Ranking nanobody variants against a bacterial acyl carrier protein

The starting design is a 125-residue nanobody with no reliably predicted position on its target, a bacterial acyl carrier protein. Every structure and outcome here is computed, with nothing measured in a lab.

Target sequence: MPHNPGQIFELLVQHTREVIPELEAHEFIPADSLKALGANSMDRADIIMMTMSAISLRCALIDLARAGNMGELAALMHEKLAHA

Starting nanobody: EVQLVESGGGLVQPGGSLRLSCAASRFTFSNYLMYWVRQAPGKGLEWVSEIFPRSGLKGYPDSVKGRFTISRDNAKNTLYLQMNSLRPEDTAVYYCAAYFFAISDDFKITQENYRGQGTLVTVSS

Folding the sequences together gives this model.
């Protein structure tokens, strides 16, 4: 399935709510940072890995870890899919 | 040291079922992505299934989707693979595996990956 950055962002949001149920009512924006939302080091890893699995992305995890917010993360994932 | 011990392998006819178990110890089981990989004779490792630690989200490749079910019991530190509708091409050594991945506040990556000794599944008439 093709995944544009907006679709990947929505998957990141979905998985964030699954990993951190306390954020169910939070209205996510691209500028949100998983760290600032209270995701610990394992939460961040889970959310990224779950989203990579959902879009069939395999890439070096260090390339994704440097994203400063959820919007940037979605864009990086999209970029990696385009160059896979 | 980390211990992963598989059991439940054996000989089964095509169309049959097997349930594999993996007993885990000496690490915090509930924090790890648990997965199964298999190696058929003369072939490389093939990912077969995964289950995420906190969400419980499950993944399968098309080759086994609908036939295999992964599950975990965090209270017993045990991973399972229910294999139904087995085919000769499912013949392989099946390995239990554990993966930990964390991204620190300063973006350092911690990764741990462990694999058991394997249990042989033979699907043959």
């Amino acid at each position: 399935m093709p995944h544009n950055p907006g679709q990947i962002f929505e998957l990141l949001v979905q998985h964030t709510r699954e990993v951190i149920p306390e954020l169910e009512a939070h209205e996510f924006i691209p500028a949100d940072s998983l760290k600032a939302l209270g995701a610990n080091s394992m939460d961040r890893a889970d959310i990224i890995m779950m989203t990579m699995s959902a879009i069939s992305l395999r890439c070096a995890l260090i390339d994704l870890a440097r994203a400063g917010n959820m919007g940037e993360l979605a864009a990086l994932m999209h970029e990696k899919l385009a160059h896979a | 040291e980390v211990q992963l011990v598989e059991s439940g392998g054996g000989l089964v006819q095509p169309g049959g079922s097997l349930r594999l178990s993996c007993a885990a110890s000496r690490f915090t089981f509930s924090n790890y992505l648990m997965y199964w990989v298999r190696q058929a004779p003369g072939k490389g490792l093939e990912w077969v299934s995964e289950i995420f630690p906190r969400s419980g989200l499950k993944g399968y490749p098309d080759s086994v989707k609908g036939r295999f079910t992964i599950s975990r019991d965090n209270a017993k530190n045990t991973l399972y693979l229910q294999m139904n509708s087995l085919r000769p091409e499912d013949t392989a050594v099946y390995y239990c595996a554990a993966y930990f991945f964390a991204i620190s506040d300063d973006f350092k990556i911690t990764q741990e990956n462990y694999r058991g000794q394997g249990t042989l599944v033979t699907v043959s008439s």

Residues are numbered sequentially along each chain, not by an antibody scheme. All mutations are in the binder, and each variant is made from and compared with the template, the best design so far.

1. What does I103P in CDR3 do? Prediction: The variant is predicted to bind more weakly. Proline restricts the backbone and removes an amide hydrogen, but neither design docks convincingly, so contacts cannot explain the result.

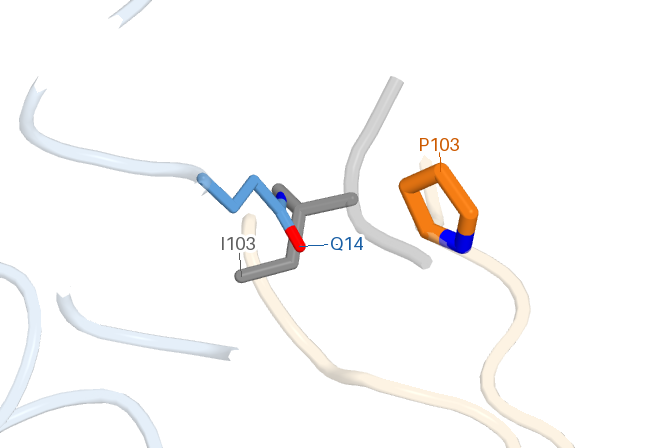
I103P near target Gln14, with the old binder laid onto the new pose, the old side chain gray, the new one orange and target residues blue. Here and below, any dashes link polar atoms that lie close in one sampled model; the text counts only contacts that most of the models share.

2. How does F101A in CDR3 fare? Prediction: Predicted affinity is much higher, and this becomes the template. The previously unsettled binder takes up a defined position, with Ala101 against target Met49. The phenyl ring was probably too bulky to let the loop approach this helical surface.

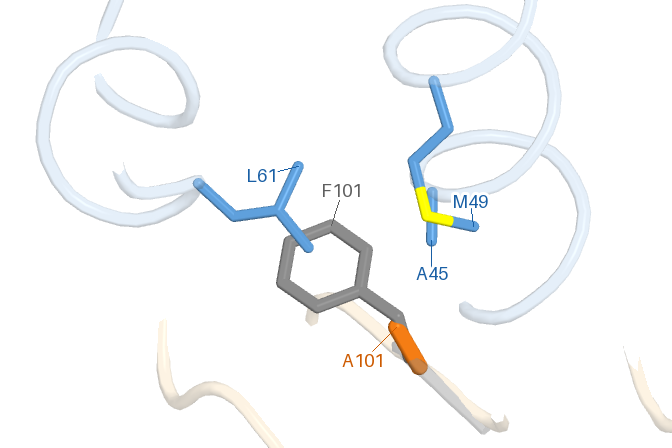
F101A with target Ala45, Met49 and Leu61.

3. What follows from Y99G and S104D, both in CDR3? Prediction: A large predicted loss. Binder Tyr99 rests against target Met49, whereas glycine makes no lasting contact. Residue 104 only grazes target Ser41 and Arg44 in either form, and a new contact between binder Gln111 and target Leu61 evidently does not compensate.

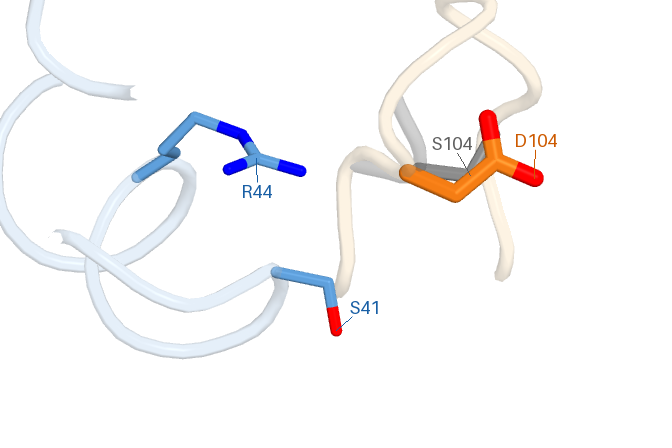
S104D with target Ser41 and Arg44.

4. What about S104D alone? Prediction: Predicted affinity is about the same, and the template stays. Where serine brushed target Ser41 and Arg44, aspartate has a backbone hydrogen bond to Arg44 but no salt bridge. This points to Y99G as the likely cause of the loss in variant 3.

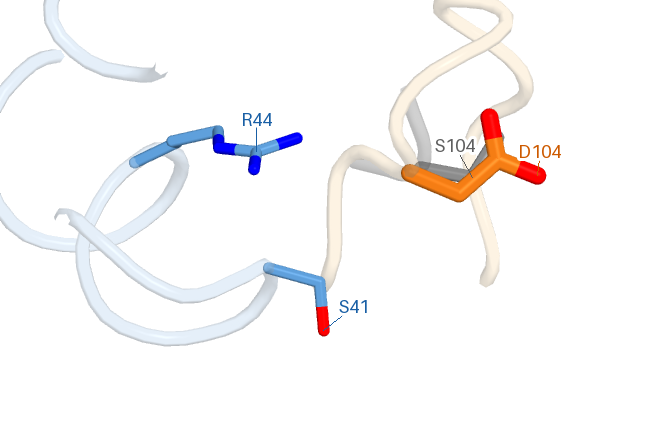
S104D beside target Ser41 and Arg44.

5. How do S55D in CDR2 and S104R in CDR3 compare with the template? Prediction: Binding is expected to be far weaker. Binder Ser55 lay against target Met50 and Ser104 near target Arg44, but the variant cannot be placed reliably. A carboxylate beside methionine, or one arginine beside another, could be responsible.

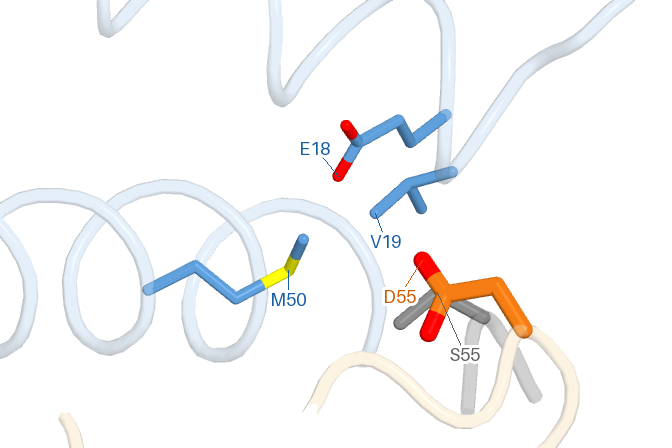
S55D with target Glu18, Val19 and Met50, the variant laid onto the template's pose.

6. What is the effect of E50T in CDR2 with F100M in CDR3? Prediction: Predicted affinity is lower. Binder Glu50 hydrogen-bonds to target Ser53, which the shorter threonine apparently cannot reach. Residue 100 still meets target Met42, though without an aromatic ring. Either change could matter.

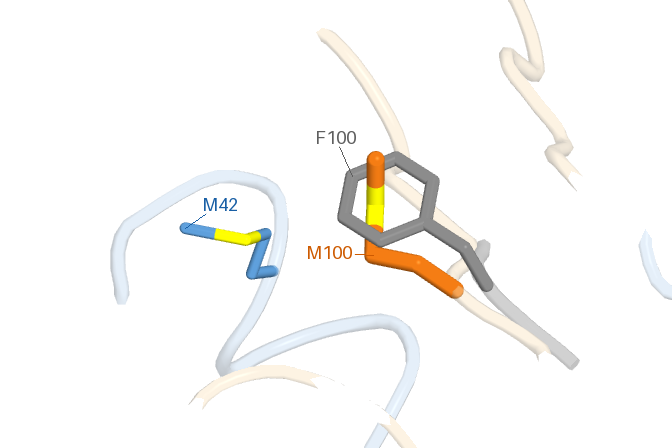
F100M with target Met42.

7. What happens with A101L in CDR3? Prediction: This variant is predicted to bind much more weakly. Leucine reaches target Ala45 and Leu61 as well as Met49, but binder Tyr99, Ala102 and Ile103 lose their respective contacts with target Met49, Met42 and Ala65. Like phenylalanine, leucine seems too large to let the surrounding loop lie close.

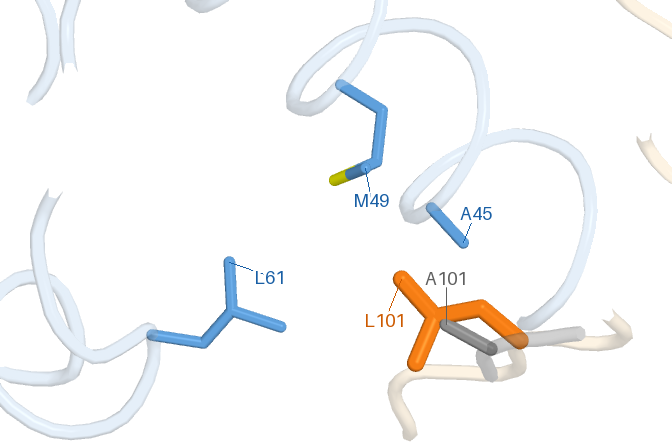
A101L with target Ala45, Met49 and Leu61.

8. Where do Y99W and I103L in CDR3 lead? Prediction: To a large predicted loss, with no dependable binding position. In the template, Tyr99 touches target Met49, while Ile103 makes backbone hydrogen bonds to target Ser41 and Arg44 and nestles against Arg44, Ala45 and Ala65. Either the larger ring or the shifted branch point may upset that fit.

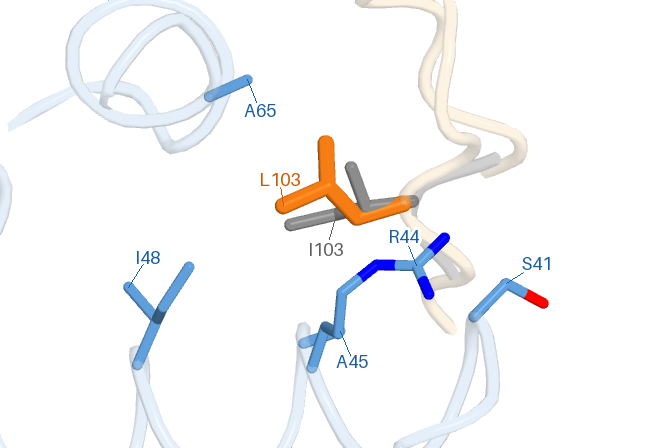
I103L with target Ser41, Arg44, Ala45, Ile48 and Ala65.

9. What do F100Y and D105Q in CDR3 do together? Prediction: Predicted affinity is much lower. Residue 100 stays against target Met42. Binder Asp105 forms salt bridges with target Lys35 and Arg44, whereas neutral glutamine merely leans on Lys35. Lost charge pairing is a plausible cause, although tyrosine's added hydroxyl may contribute.

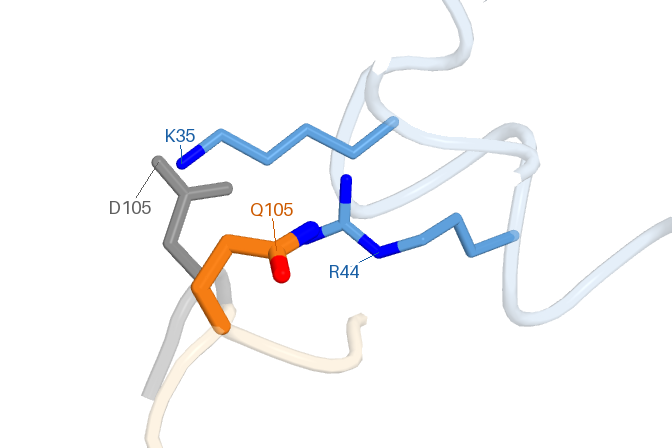
D105Q with target Lys35 and Arg44.

10. How does the CDR3 pair Y99I and I103M fare? Prediction: It is predicted to bind far more weakly. Ile99 loses tyrosine's hold on target Met49. Met103 preserves isoleucine's backbone bonds and packing and also reaches target Ile48. The contacts cast more suspicion on position 99, without clearing the more flexible methionine.

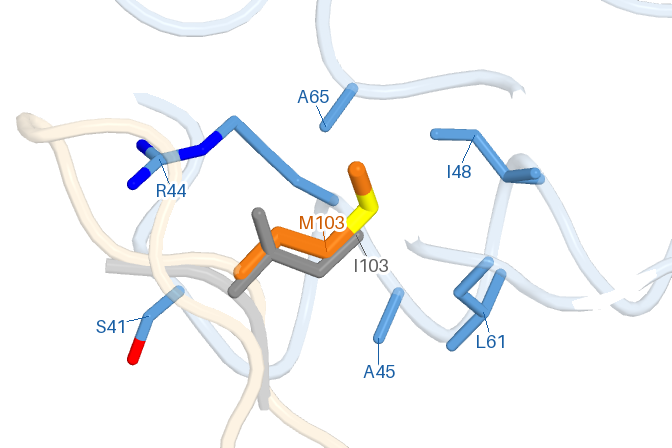
I103M with target Ser41, Arg44, Ala45, Ile48, Leu61 and Ala65.

11. What results from I103L with F107T, also in CDR3? Prediction: Predicted affinity falls sharply. Leu103 keeps the backbone bonds but trades target Ala65 for Leu61. Binder Phe107 covered target Ala65 and Arg66, while threonine just skims Ile62. Altered nonpolar packing at either position could account for the drop.

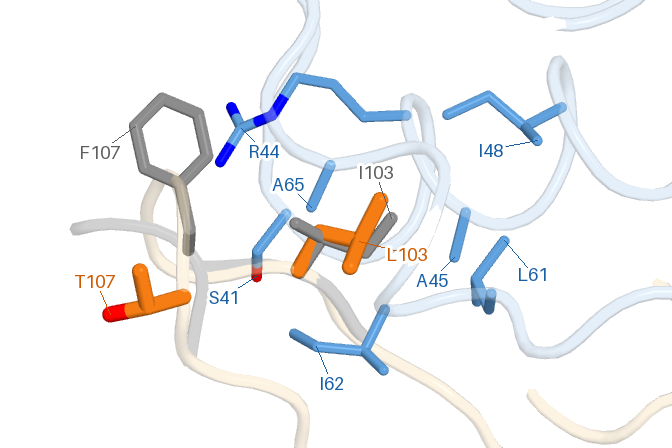
I103L and F107T with target residues including Arg44, Ala45, Leu61, Ile62 and Ala65.

12. What about F52W in CDR2 with D105E in CDR3? Prediction: The predicted loss is large. Trp52 adds target Asp46 to its Met49 and Met50 contacts, and binder Leu57 reaches target Glu18. However, the hydrogen bond from binder Glu50 to target Ser53 disappears, and Glu105 pairs with target Lys35 but no longer Arg44. The larger side chains may disturb polar geometry that extra packing cannot replace.

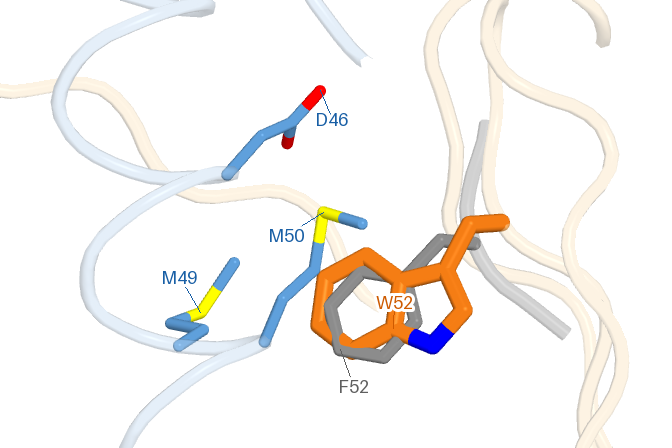
F52W with target Asp46, Met49 and Met50.

13. What follows from N31D in CDR1 with S55V in CDR2? Prediction: The variant is predicted to bind more tightly and becomes the template. Ser55 met only target Met50, whereas valine also reaches Glu18 and Val19. Residue 31 stays against target Met42, though binder Ala102 loses that contact. Valine plausibly suits this partly nonpolar patch, but neither mutation is tested alone.

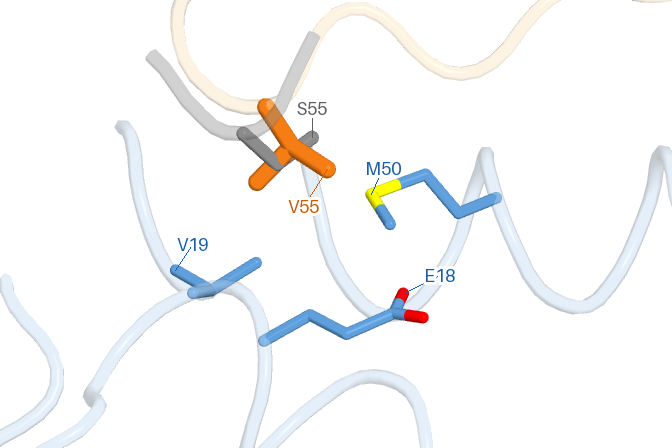
S55V with target Glu18, Val19 and Met50.

14. What does S104D do in this template? Prediction: Predicted affinity is essentially unchanged, so serine stays. Here both residues make a backbone hydrogen bond to target Arg44, an interaction that probably depends little on which of the two side chains is present.

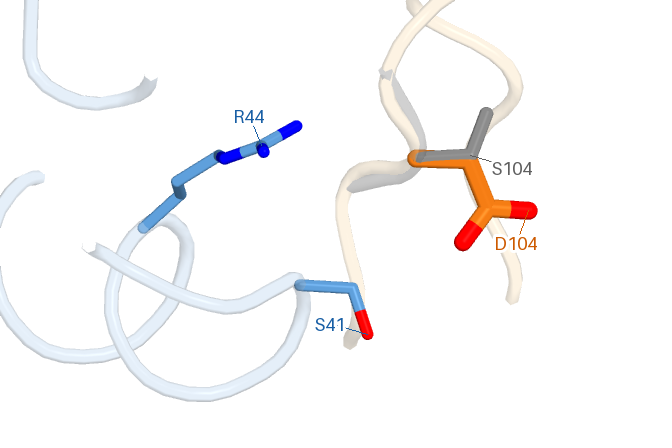
S104D next to target Ser41 and Arg44.

15. How do A102L and I103D in CDR3 fare? Prediction: Modelled binding is much weaker, and the binder no longer settles in a clear position. Ala102 sat against target Ser41, where leucine may be crowded. Aspartate puts a charge where Ile103 met target Ala45 and Ala65, which may be costly even with Arg44 nearby.

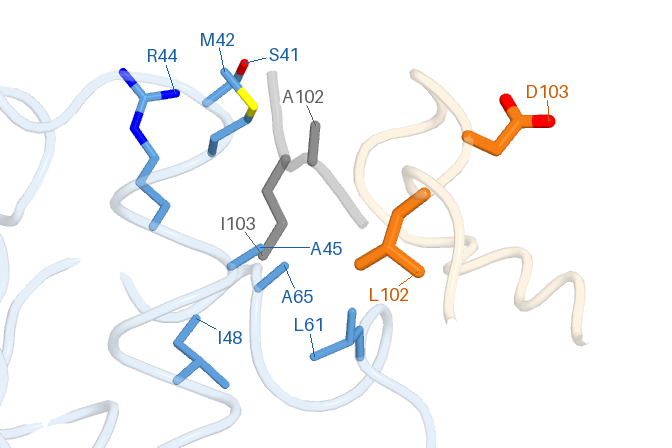
A102L and I103D with target residues including Ser41, Arg44, Ala45 and Ala65, the variant laid onto the template's pose.

16. What is the effect of L33D in CDR1? Prediction: A large predicted loss. Leu33 has only glancing contact with target Met49, and aspartate makes no stable contact. The bond between binder Glu50 and target Ser53 also goes, suggesting that leucine supports neighbouring binder residues or that the new charge repels Glu50.

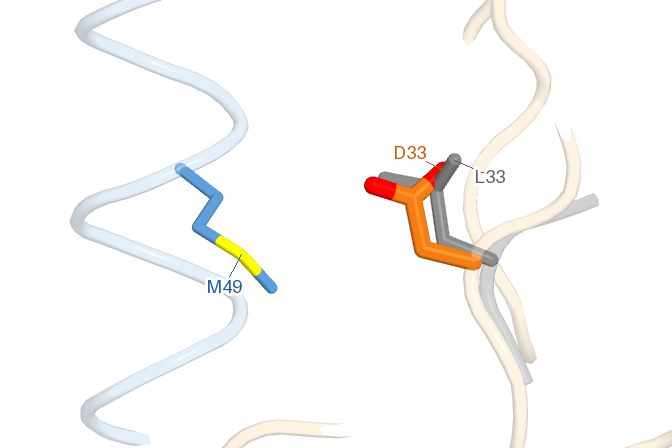
L33D with target Met49.

17. What happens with F107G and I109V in CDR3? Prediction: Predicted affinity is higher, and both mutations are kept. Gly107 gives up the ring's packing against target Ala65 and Arg66 and only brushes Ile62 and Ala65, while Val109 retains target Leu61 and Ile62. Binder Ile103 loses target Ala65, and binder Ser104 its backbone bond to target Arg44. These contacts do not explain the gain, though smaller residues might ease strain in the loop.

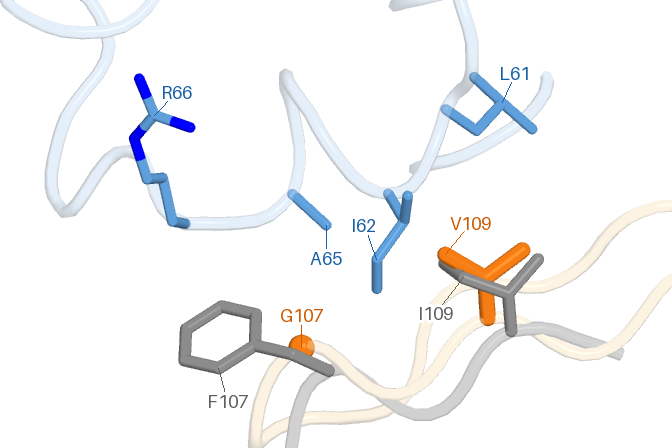
F107G and I109V with target Leu61, Ile62, Ala65 and Arg66.

Variant 17 is the best overall, carrying N31D, S55V, F101A, F107G and I109V. Its interface is modelled with confidence, and its predicted affinity is far higher than that of the starting design.

Final nanobody: EVQLVESGGGLVQPGGSLRLSCAASRFTFSDYLMYWVRQAPGKGLEWVSEIFPRVGLKGYPDSVKGRFTISRDNAKNTLYLQMNSLRPEDTAVYYCAAYFAAISDDGKVTQENYRGQGTLVTVSS

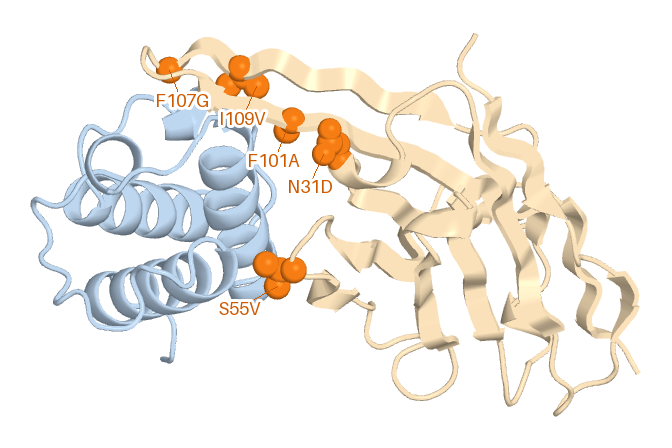
The final complex, with the target pale blue, the binder pale orange and side chains that differ from the start as orange spheres.

The predictions favor a binder that covers the target's helical Met42, Met49 and Met50 with aromatic residues, here Phe52, Tyr99 and Phe100, while keeping position 101 small. Alanine there and leucine at 33 have the clearest support from single mutations. Paired mutations suggest valine at 55 and isoleucine at 103, whose backbone bonds to target Ser41 and Arg44. Binder Val109 suffices against target Leu61 and Ile62, and alongside it position 107 needs no ring.

Around this nonpolar core, the favored design pairs binder Glu50 with target Ser53, binder Arg54 with target Asp46, and binder Asp105 with target Arg44. Position 104 accepts serine or aspartate. The predictions argue against bulk at 101 and aspartate at 33 and, less directly, against aspartate at 55 or 103 and against replacing Glu50, Tyr99 or Asp105. Extra contacts appear to be a poor trade when they displace those of neighbouring residues.